The binder covered a mostly helical patch, with its adjoining loops, on the putative DNA-binding transcriptional regulator AlpA. All structures and outcomes described here were computed, and none was measured in an experiment.

The target sequence was: MQNQHDSLLRLPEVLALIPVSRATWYAGMKEGRYPAPVSLGPRCVAWRASEIQQIVSRGASDTSCAN

The starting antibody Fv was: VH: QVQLVQSGAEVKKPGASVKVSCKASGYTFTKHSIHWVRQAPGQGLEWMGRILPDRGNTKYAPRLQDRVTMTRDTSTSTVYMELSSLRSEDTAVYYCARLRVDLEDDTAYWGQGTTVTVSS VL: DVVMTQSPLSLPVTLGQPASISCKSSQSLDQGPGMTDLNWFQQRPGQSPRRLIYEASNRASGVPDRFSGSGSGTDFTLKISRVEAEDVGVYYCMQDTIYSITFGQGTRLEIK

Predicted starting complex, target first:
């Protein structure tokens, strides 16, 4: 049985796990370094926890900690 | 410094295909998307699509999706754009470009352009 | 796909006078907290396009302060406070969401 308990994380939760600035996160998404969000509705997006955990386990190779 | 160097001009007949190369240097090739943009004579800029060089993922403009293919070779830091079933309307200058803003670099980098002429 | 519509398409301006270019998108370009995926590019005759503005209102490095961008959602404006001879060229708005890129049709700025 594949993962039945994957959850969705909002941006503050993502950044708590991957401590980069919002700007760094959005730039990374545009370049494919970070996963694209899923839409929950107008102006409402989230990320799959399994995709975020993949990043945590492997490390993004050029993650920068900029403010 | 970032440099994108493209292959030379091409003259093609209708129905043929063209493959343009773009060699990147001066940055980590796999960290930035490469976009293809064309400009017909006297006309505006048309985005054709982009490739993410790390895994080779592509996204194409819907109007060209059936005819365009983008690939890359990470060992040579080179991307390729192939456009098939050429028509006279495909006559244009074709650019590769690094267009996304980075926190440390808001410059758009463009190749020198490749003129593709489609005529009978 | 996101359609970008510019007006005017032709803009003759007297040297030293202001110029204003409008860009409308077919859907909102607001992509999160304070993030607006709208850029302005300038293409001088015979040259590659150059970024002027990113995220609707931020001037790119080396761009003179007479250029400014404003707007949000679907309505955006590029302003040149005092047009100089070197400003001749075609101006494009461009959306660059994580999904795609789309250019406006271009606005040709000419000195009259």
């Amino acid at each position: 049985m594949q993962n039945q308990h994957d959850s969705l994380l909002r941006l503050p939760e993502v950044l708590a796990l991957i401590p980069v600035s919002r700007a760094t996160w959005y730039a990374g998404m545009k370049e494919g370094r970070y996963p694209a969000p899923v839409s929950l509705g107008p102006r409402c997006v989230a990320w799959r926890a399994s995709e975020i955990q993949q990043i945590v386990s492997r490390g993004a190779s050029d993650t920068s900690c900029a403010n | 410094q970032v440099q994108l160097v493209q292959s030379g001009a091409e003259v093609k007949k209708p129905g043929a295909s063209v493959k343009v190369s773009c060699k990147a240097s001066g940055y980590t090739f796999t960290k930035h998307s490469i976009h293809w943009v064309r400009q017909a004579p006297g006309q505006g800029l048309e985005w054709m699509g982009r490739i993410l060089p790390d895994r080779g993922n592509t996204k194409y403009a819907p109007r060209l999706q059936d005819r365009v293919t983008m690939t890359r070779d990470t060992s040579t830091s080179t991307v390729y754009m192939e456009l098939s079933s050429l028509r006279s309307e495909d006559t244009a200058v074709y650019y590769c470009a690094r267009l996304r803003v980075d926190l440390e670099d808001d410059t758009a980098y463009w190749g020198q352009g490749t003129t593709v002429t489609v005529s009978s | 796909d996101v359609v970008m519509t510019q007006s005017p398409l032709s803009l003759p301006v007297t040297l030293g006078q202001p110029a204003s270019i409008s860009c409308k998108s077919s859907q909102s370009l607001d992509q999160g907290p304070g993030m607006t995926d709208l850029n302005w590019f300038q293409q001088r005759p015979g040259q590659s396009p150059r970024r002027l503005i990113y995220e609707a209102s931020n001037r790119a490095s080396g761009v003179p302060d007479r250029f400014s961008g404003s707007g949000s959602g679907t309505d955006f404006t590029l302003k040149i406070s005092r047009v100089e001879a070197e400003d001749v060229g075609v101006y494009y708005c461009m959306q660059d969401t994580i999904y795609s890129i789309t250019f406006g049709q271009g606005t040709r700025l000419e000195i009259k």

Binder residues carry the prefix HC (heavy chain) or LC (light chain), and unprefixed residues belong to AlpA. Numbering runs sequentially along each chain and follows no antibody scheme.

In the starting model, HC S33 hydrogen-bonded to the target's E31, HC L52 rested against that glutamate, and HC R100 lay across K30 and E31. LC D37 and LC D96 formed salt bridges with K30. LC M35 covered R22, A23 and Y26, while LC I98 met M29, K30, A36 and P37. This design served as the first lead.

The first variant, HC S33->D in CDR-H1, was predicted to diminish binding sharply. The serine had hydrogen-bonded to E31 through both backbone and side chain, whereas the variant could not be placed reliably on the target. Aspartate probably replaced a hydrogen-bond donor with a charge that repelled the glutamate.

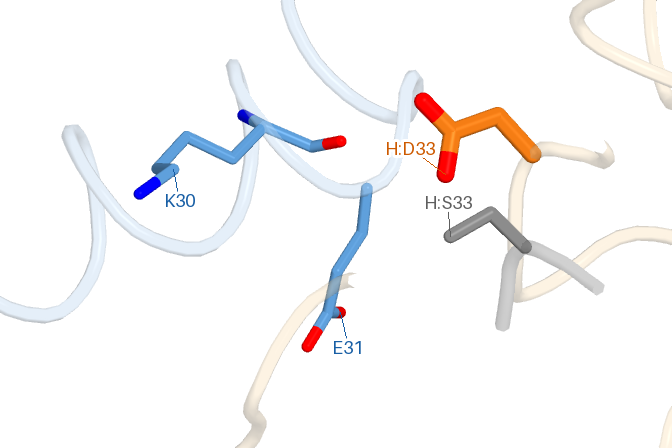
HC S33->D is shown beside target K30 and E31, with the old side chain gray, the new one orange and target residues blue. Here and below, any dashes link polar atoms that lie close in one sampled model; the text counts only contacts that most of the models share.

Combining HC H32->R, LC M35->Y and LC D37->S was predicted to diminish binding greatly, and left no dependable model of the complex. HC H32 had only grazed E31, but the two CDR-L1 residues had supplied packing around Y26 and a salt bridge to K30. Losing either could have mattered, though the three effects could not be separated.

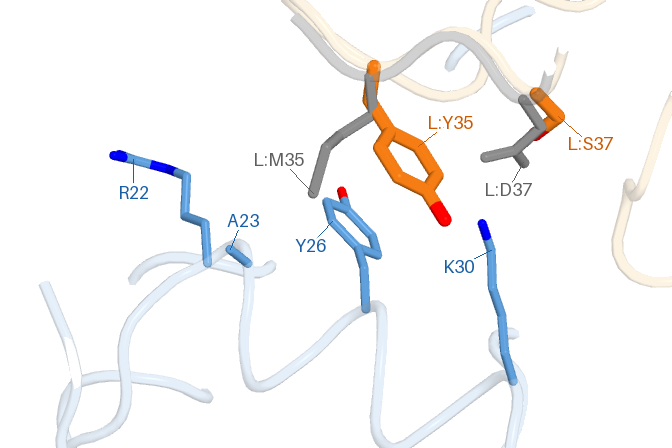
LC M35->Y and LC D37->S are overlaid on the earlier pose near target R22, A23, Y26 and K30.

On its own, LC M35->I was predicted to diminish binding. Methionine had stretched over R22, A23 and Y26, and the isoleucine variant's placement was uncertain. A shorter, branched side chain may have followed this helical surface less well than flexible methionine.

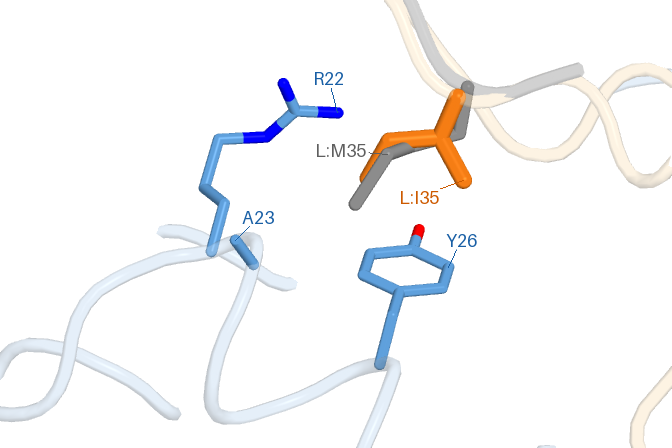
LC M35->I appears with target R22, A23 and Y26.

With HC R100->H, LC P33->Y and LC Y99->F, predicted binding stayed about the same. Histidine kept the arginine's contacts with K30 and E31. Where proline had brushed R22, tyrosine lay against Y26, M29, P37 and V45, while LC position 99 lost its faint contact with P37. The broader packing brought no net gain, and the starting design remained the current lead.

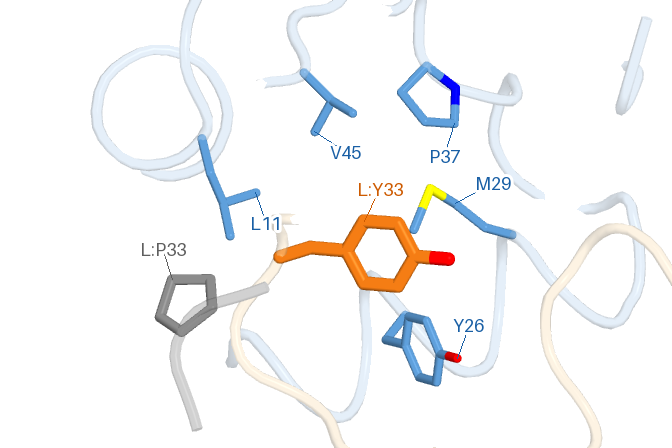
LC P33->Y is shown among target L11, Y26, M29, P37 and V45, with the old binder overlaid on the new pose.

A variant carrying HC K31->Y, HC L103->A and LC M35->Y had diminished predicted binding. HC K31 had lightly touched E31, R33 and D62, and HC L103 had skimmed A23 and T24. No trustworthy pose emerged. Disturbing the methionine's firmer packing was a plausible cause, but it was not isolated here.

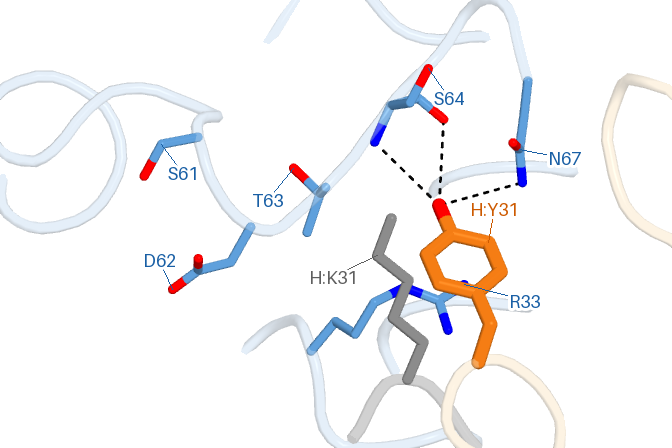
HC K31->Y is drawn near target R33, D62 and neighboring residues.

HC T107->Q in CDR-H3 left predicted binding essentially unchanged and was not kept. Neither threonine nor glutamine made a lasting contact with AlpA, which likely explained the indifference.

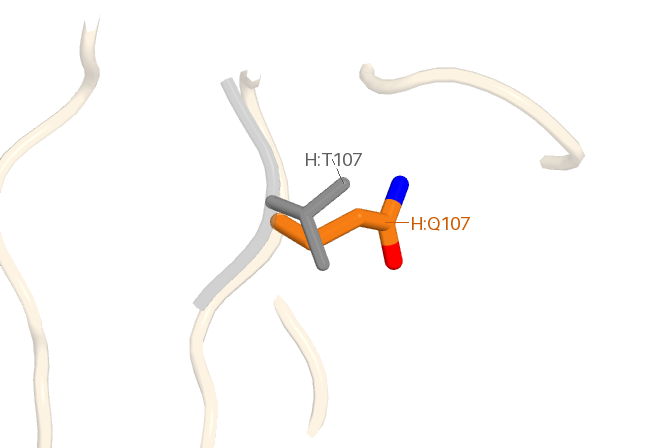
HC T107->Q is shown with no target residue close enough to draw.

LC T97->N in CDR-L3 was predicted to boost binding, and this variant became the current lead. Threonine had made no steady target contact, and asparagine only just reached K30. So faint a contact did not explain the gain. An effect on the loop between LC D96 and LC I98 was one possibility.

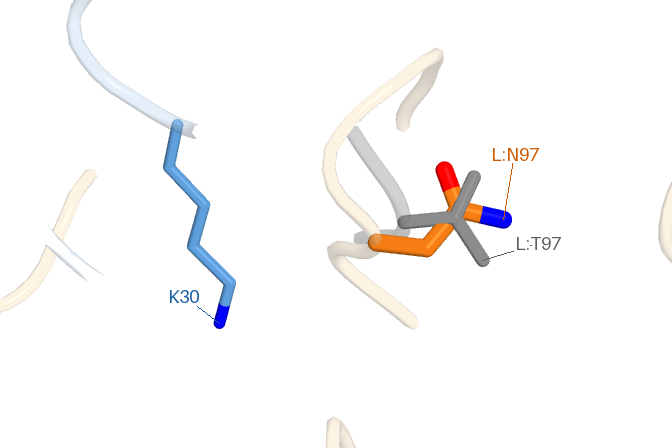
LC T97->N appears beside target K30.

Next door, LC D96->A was predicted to diminish binding severely. The aspartate had held K30 through a salt bridge and a backbone hydrogen bond, and with alanine the complex could not be modelled confidently. This single mutation suggested that the carboxylate was central to holding the lysine, and that LC D37 could not compensate.

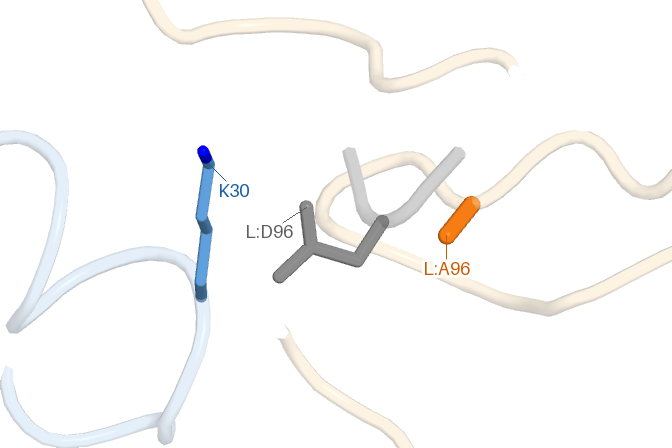
LC D96->A is shown with target K30.

The charge reversal HC D54->K in CDR-H2 made little difference to predicted binding. Neither side chain engaged the target steadily, although LC I98 lost its contact with A36 in the variant. The current lead was retained.

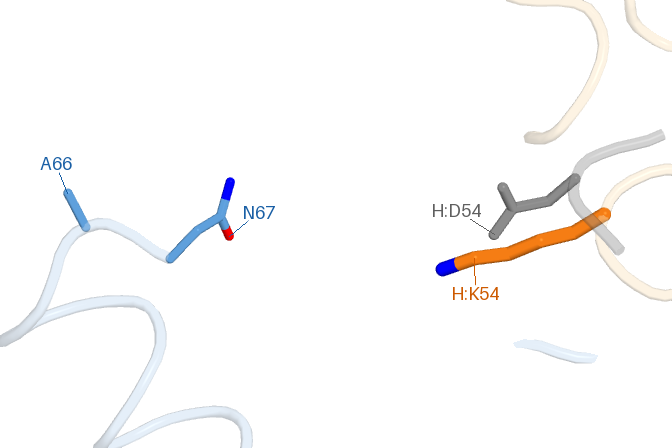
HC D54->K is drawn near target A66 and N67.

For HC S33->R, the prediction was greatly diminished binding. The serine's hydrogen bonds to E31 gave way to no credible bound arrangement. Although arginine complements glutamate in charge, it was probably too bulky for a position whose backbone approached the target so closely.

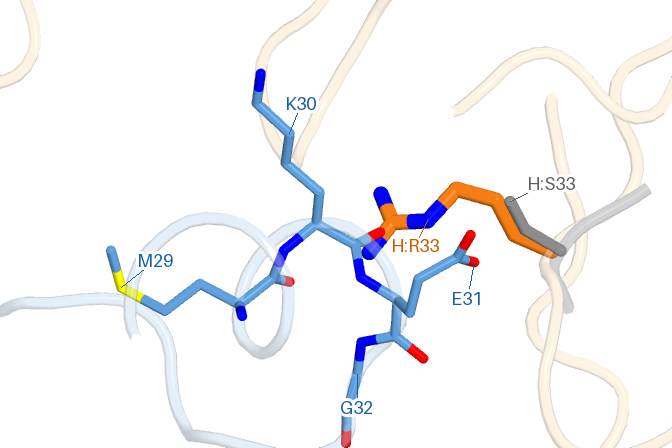
HC S33->R is overlaid on the earlier pose beside target M29, K30, E31 and G32.

HC R100->Q in CDR-H3 was predicted to boost binding and joined LC N97 in the current lead. Arginine had packed against K30 and E31 while holding its positive charge close to the lysine. Glutamine kept both contacts and presumably relieved that repulsion. Nearby, HC S33 and HC R55 gained hydrogen bonds to the backbones of E31 and G32, respectively, and HC L52 shifted from E31 to R33.

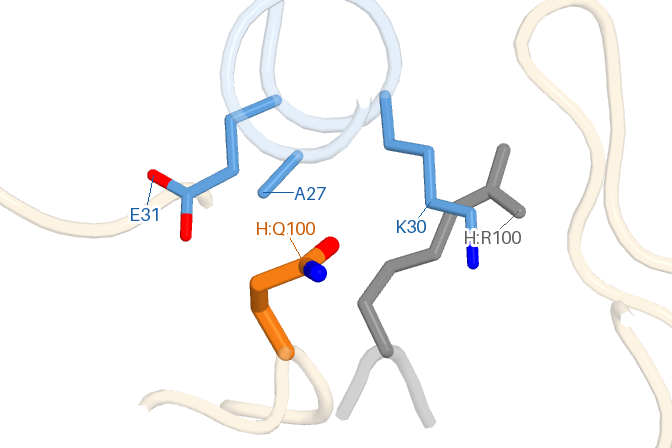
HC R100->Q appears with target A27, K30 and E31.

Together, HC R50->T, HC Q100->V and LC D96->W were predicted to diminish binding steeply, with no reliable pose. HC R50 had leaned on E31, and HC Q100 on K30 and E31. Given the earlier alanine result, removing the LC D96 salt bridge could have been enough, so this variant said little about valine or threonine.

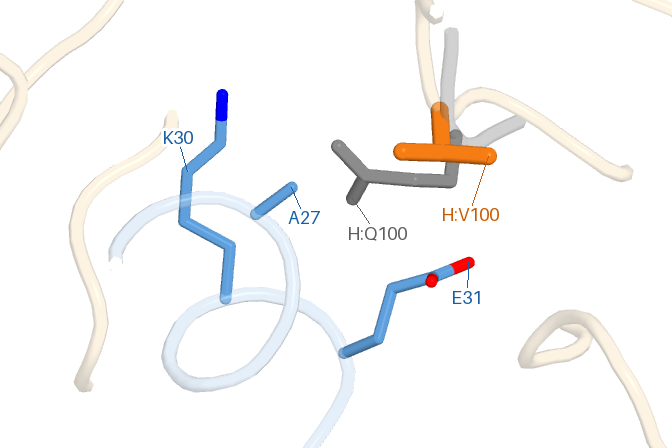
HC Q100->V is shown beside target A27, K30 and E31.

Introducing HC R55->Q, LC M35->E and LC Y99->L strongly diminished predicted binding. HC R55 had bonded to the G32 backbone and lain against the like-charged R58, while LC Y99 had grazed A36 and P37. The new contacts could not be established. Glutamate may have been a poor substitute for methionine's nonpolar packing on A23 and Y26, despite the nearby R22, but any of the three mutations could have contributed.

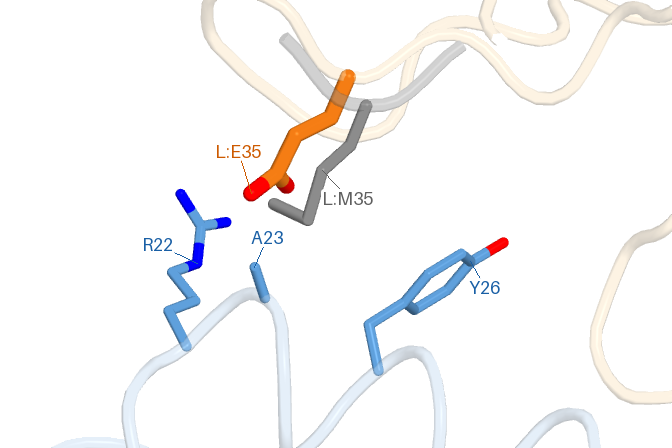
LC M35->E is overlaid on the earlier pose near target R22, A23 and Y26.

The combination of HC S33->A, HC Q100->I and HC L103->E was predicted to boost binding and became the current lead. Alanine packed against E31 and hydrogen-bonded to it through its own backbone, replacing the serine's bond to the E31 backbone. Isoleucine kept the K30 and E31 contacts and added A27. Where leucine had no steady partner in the preceding lead, glutamate hydrogen-bonded to S21 and T24 and rested on A23. Elsewhere, the hydrogen bonds from HC R55 to G32 and LC D37 to Y26 disappeared, as did the contact of LC M35 with A23. Wider nonpolar packing and new bonds to the two hydroxyl-bearing residues plausibly outweighed these losses, though no single mutation could take the credit.

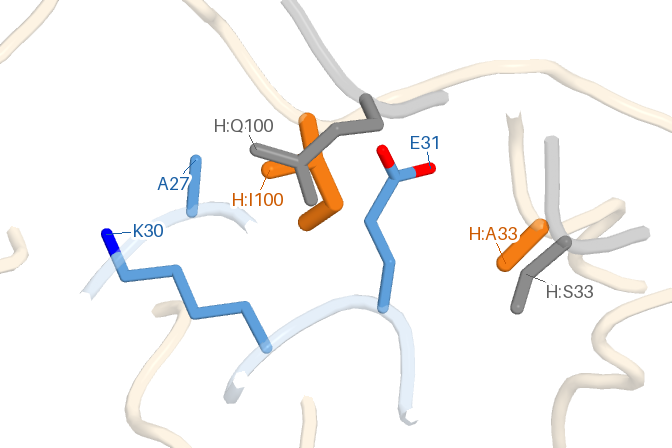
HC Q100->I and HC S33->A are drawn with target A27, K30 and E31.

HC A33->D, HC D54->S and HC R55->S, made together, were predicted to diminish binding drastically and were not kept. Alanine had fitted against E31 and HC R55 against R58, while HC D54 had no stable contact. The variant gave no convincing complex. Aspartate facing E31 was the likeliest cause, since it had been damaging alone.

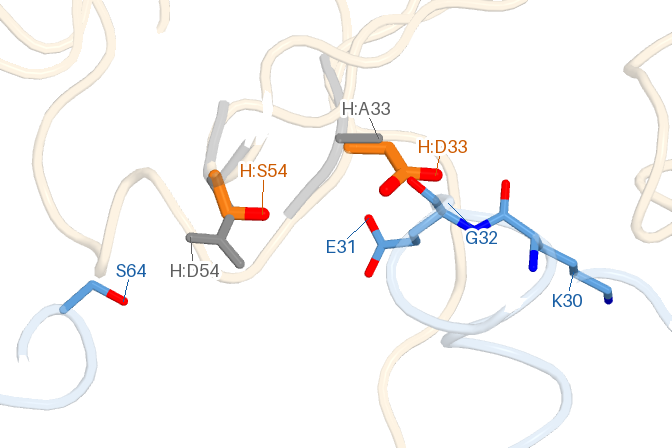
HC A33->D and HC D54->S are overlaid on the earlier pose near target K30, E31, G32 and S64.

The best design overall carried HC S33->A, HC R100->I, HC L103->E and LC T97->N. Together they were predicted to boost binding greatly over the start, although the modelled interface was only moderately confident.

Its sequence was: VH: QVQLVQSGAEVKKPGASVKVSCKASGYTFTKHAIHWVRQAPGQGLEWMGRILPDRGNTKYAPRLQDRVTMTRDTSTSTVYMELSSLRSEDTAVYYCARLIVDEEDDTAYWGQGTTVTVSS VL: DVVMTQSPLSLPVTLGQPASISCKSSQSLDQGPGMTDLNWFQQRPGQSPRRLIYEASNRASGVPDRFSGSGSGTDFTLKISRVEAEDVGVYYCMQDNIYSITFGQGTRLEIK

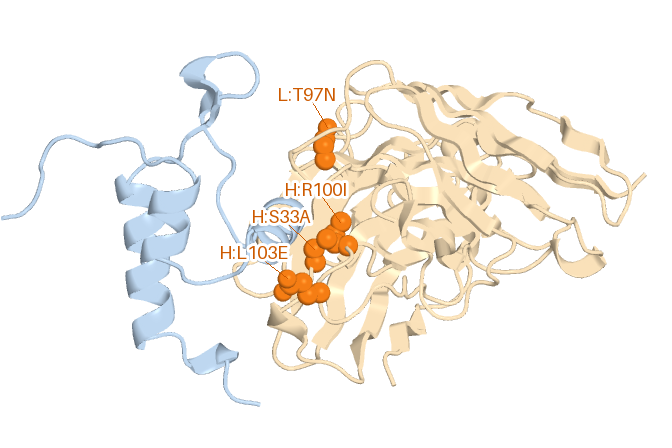
The whole final complex is shown with the target pale blue, the binder pale orange and side chains that differ from the start as orange spheres.

The predictions favored a binder built around the target's K30 and E31. The lysine called for acidic partners, most clearly LC D96 and probably LC D37, with asparagine preferred over threonine at LC 97. The glutamate suited a small, uncharged residue at HC 33, either serine or alanine. Across both, HC 100 did best with a neutral side chain able to pack, as glutamine and isoleucine did.

Around this center, the models favored flexible methionine at LC 35 against R22 and Y26, and the best combination placed a hydrogen-bond acceptor at HC 103 toward S21 and T24. LC I98 supplied nonpolar contact with M29, A36 and P37 but was never varied. The mutations at HC 54 and HC 107 offered little. The predictions argued against charge or bulk at HC 33, arginine at HC 100 beside K30, isoleucine at LC 35, and removing the carboxylate at LC 96.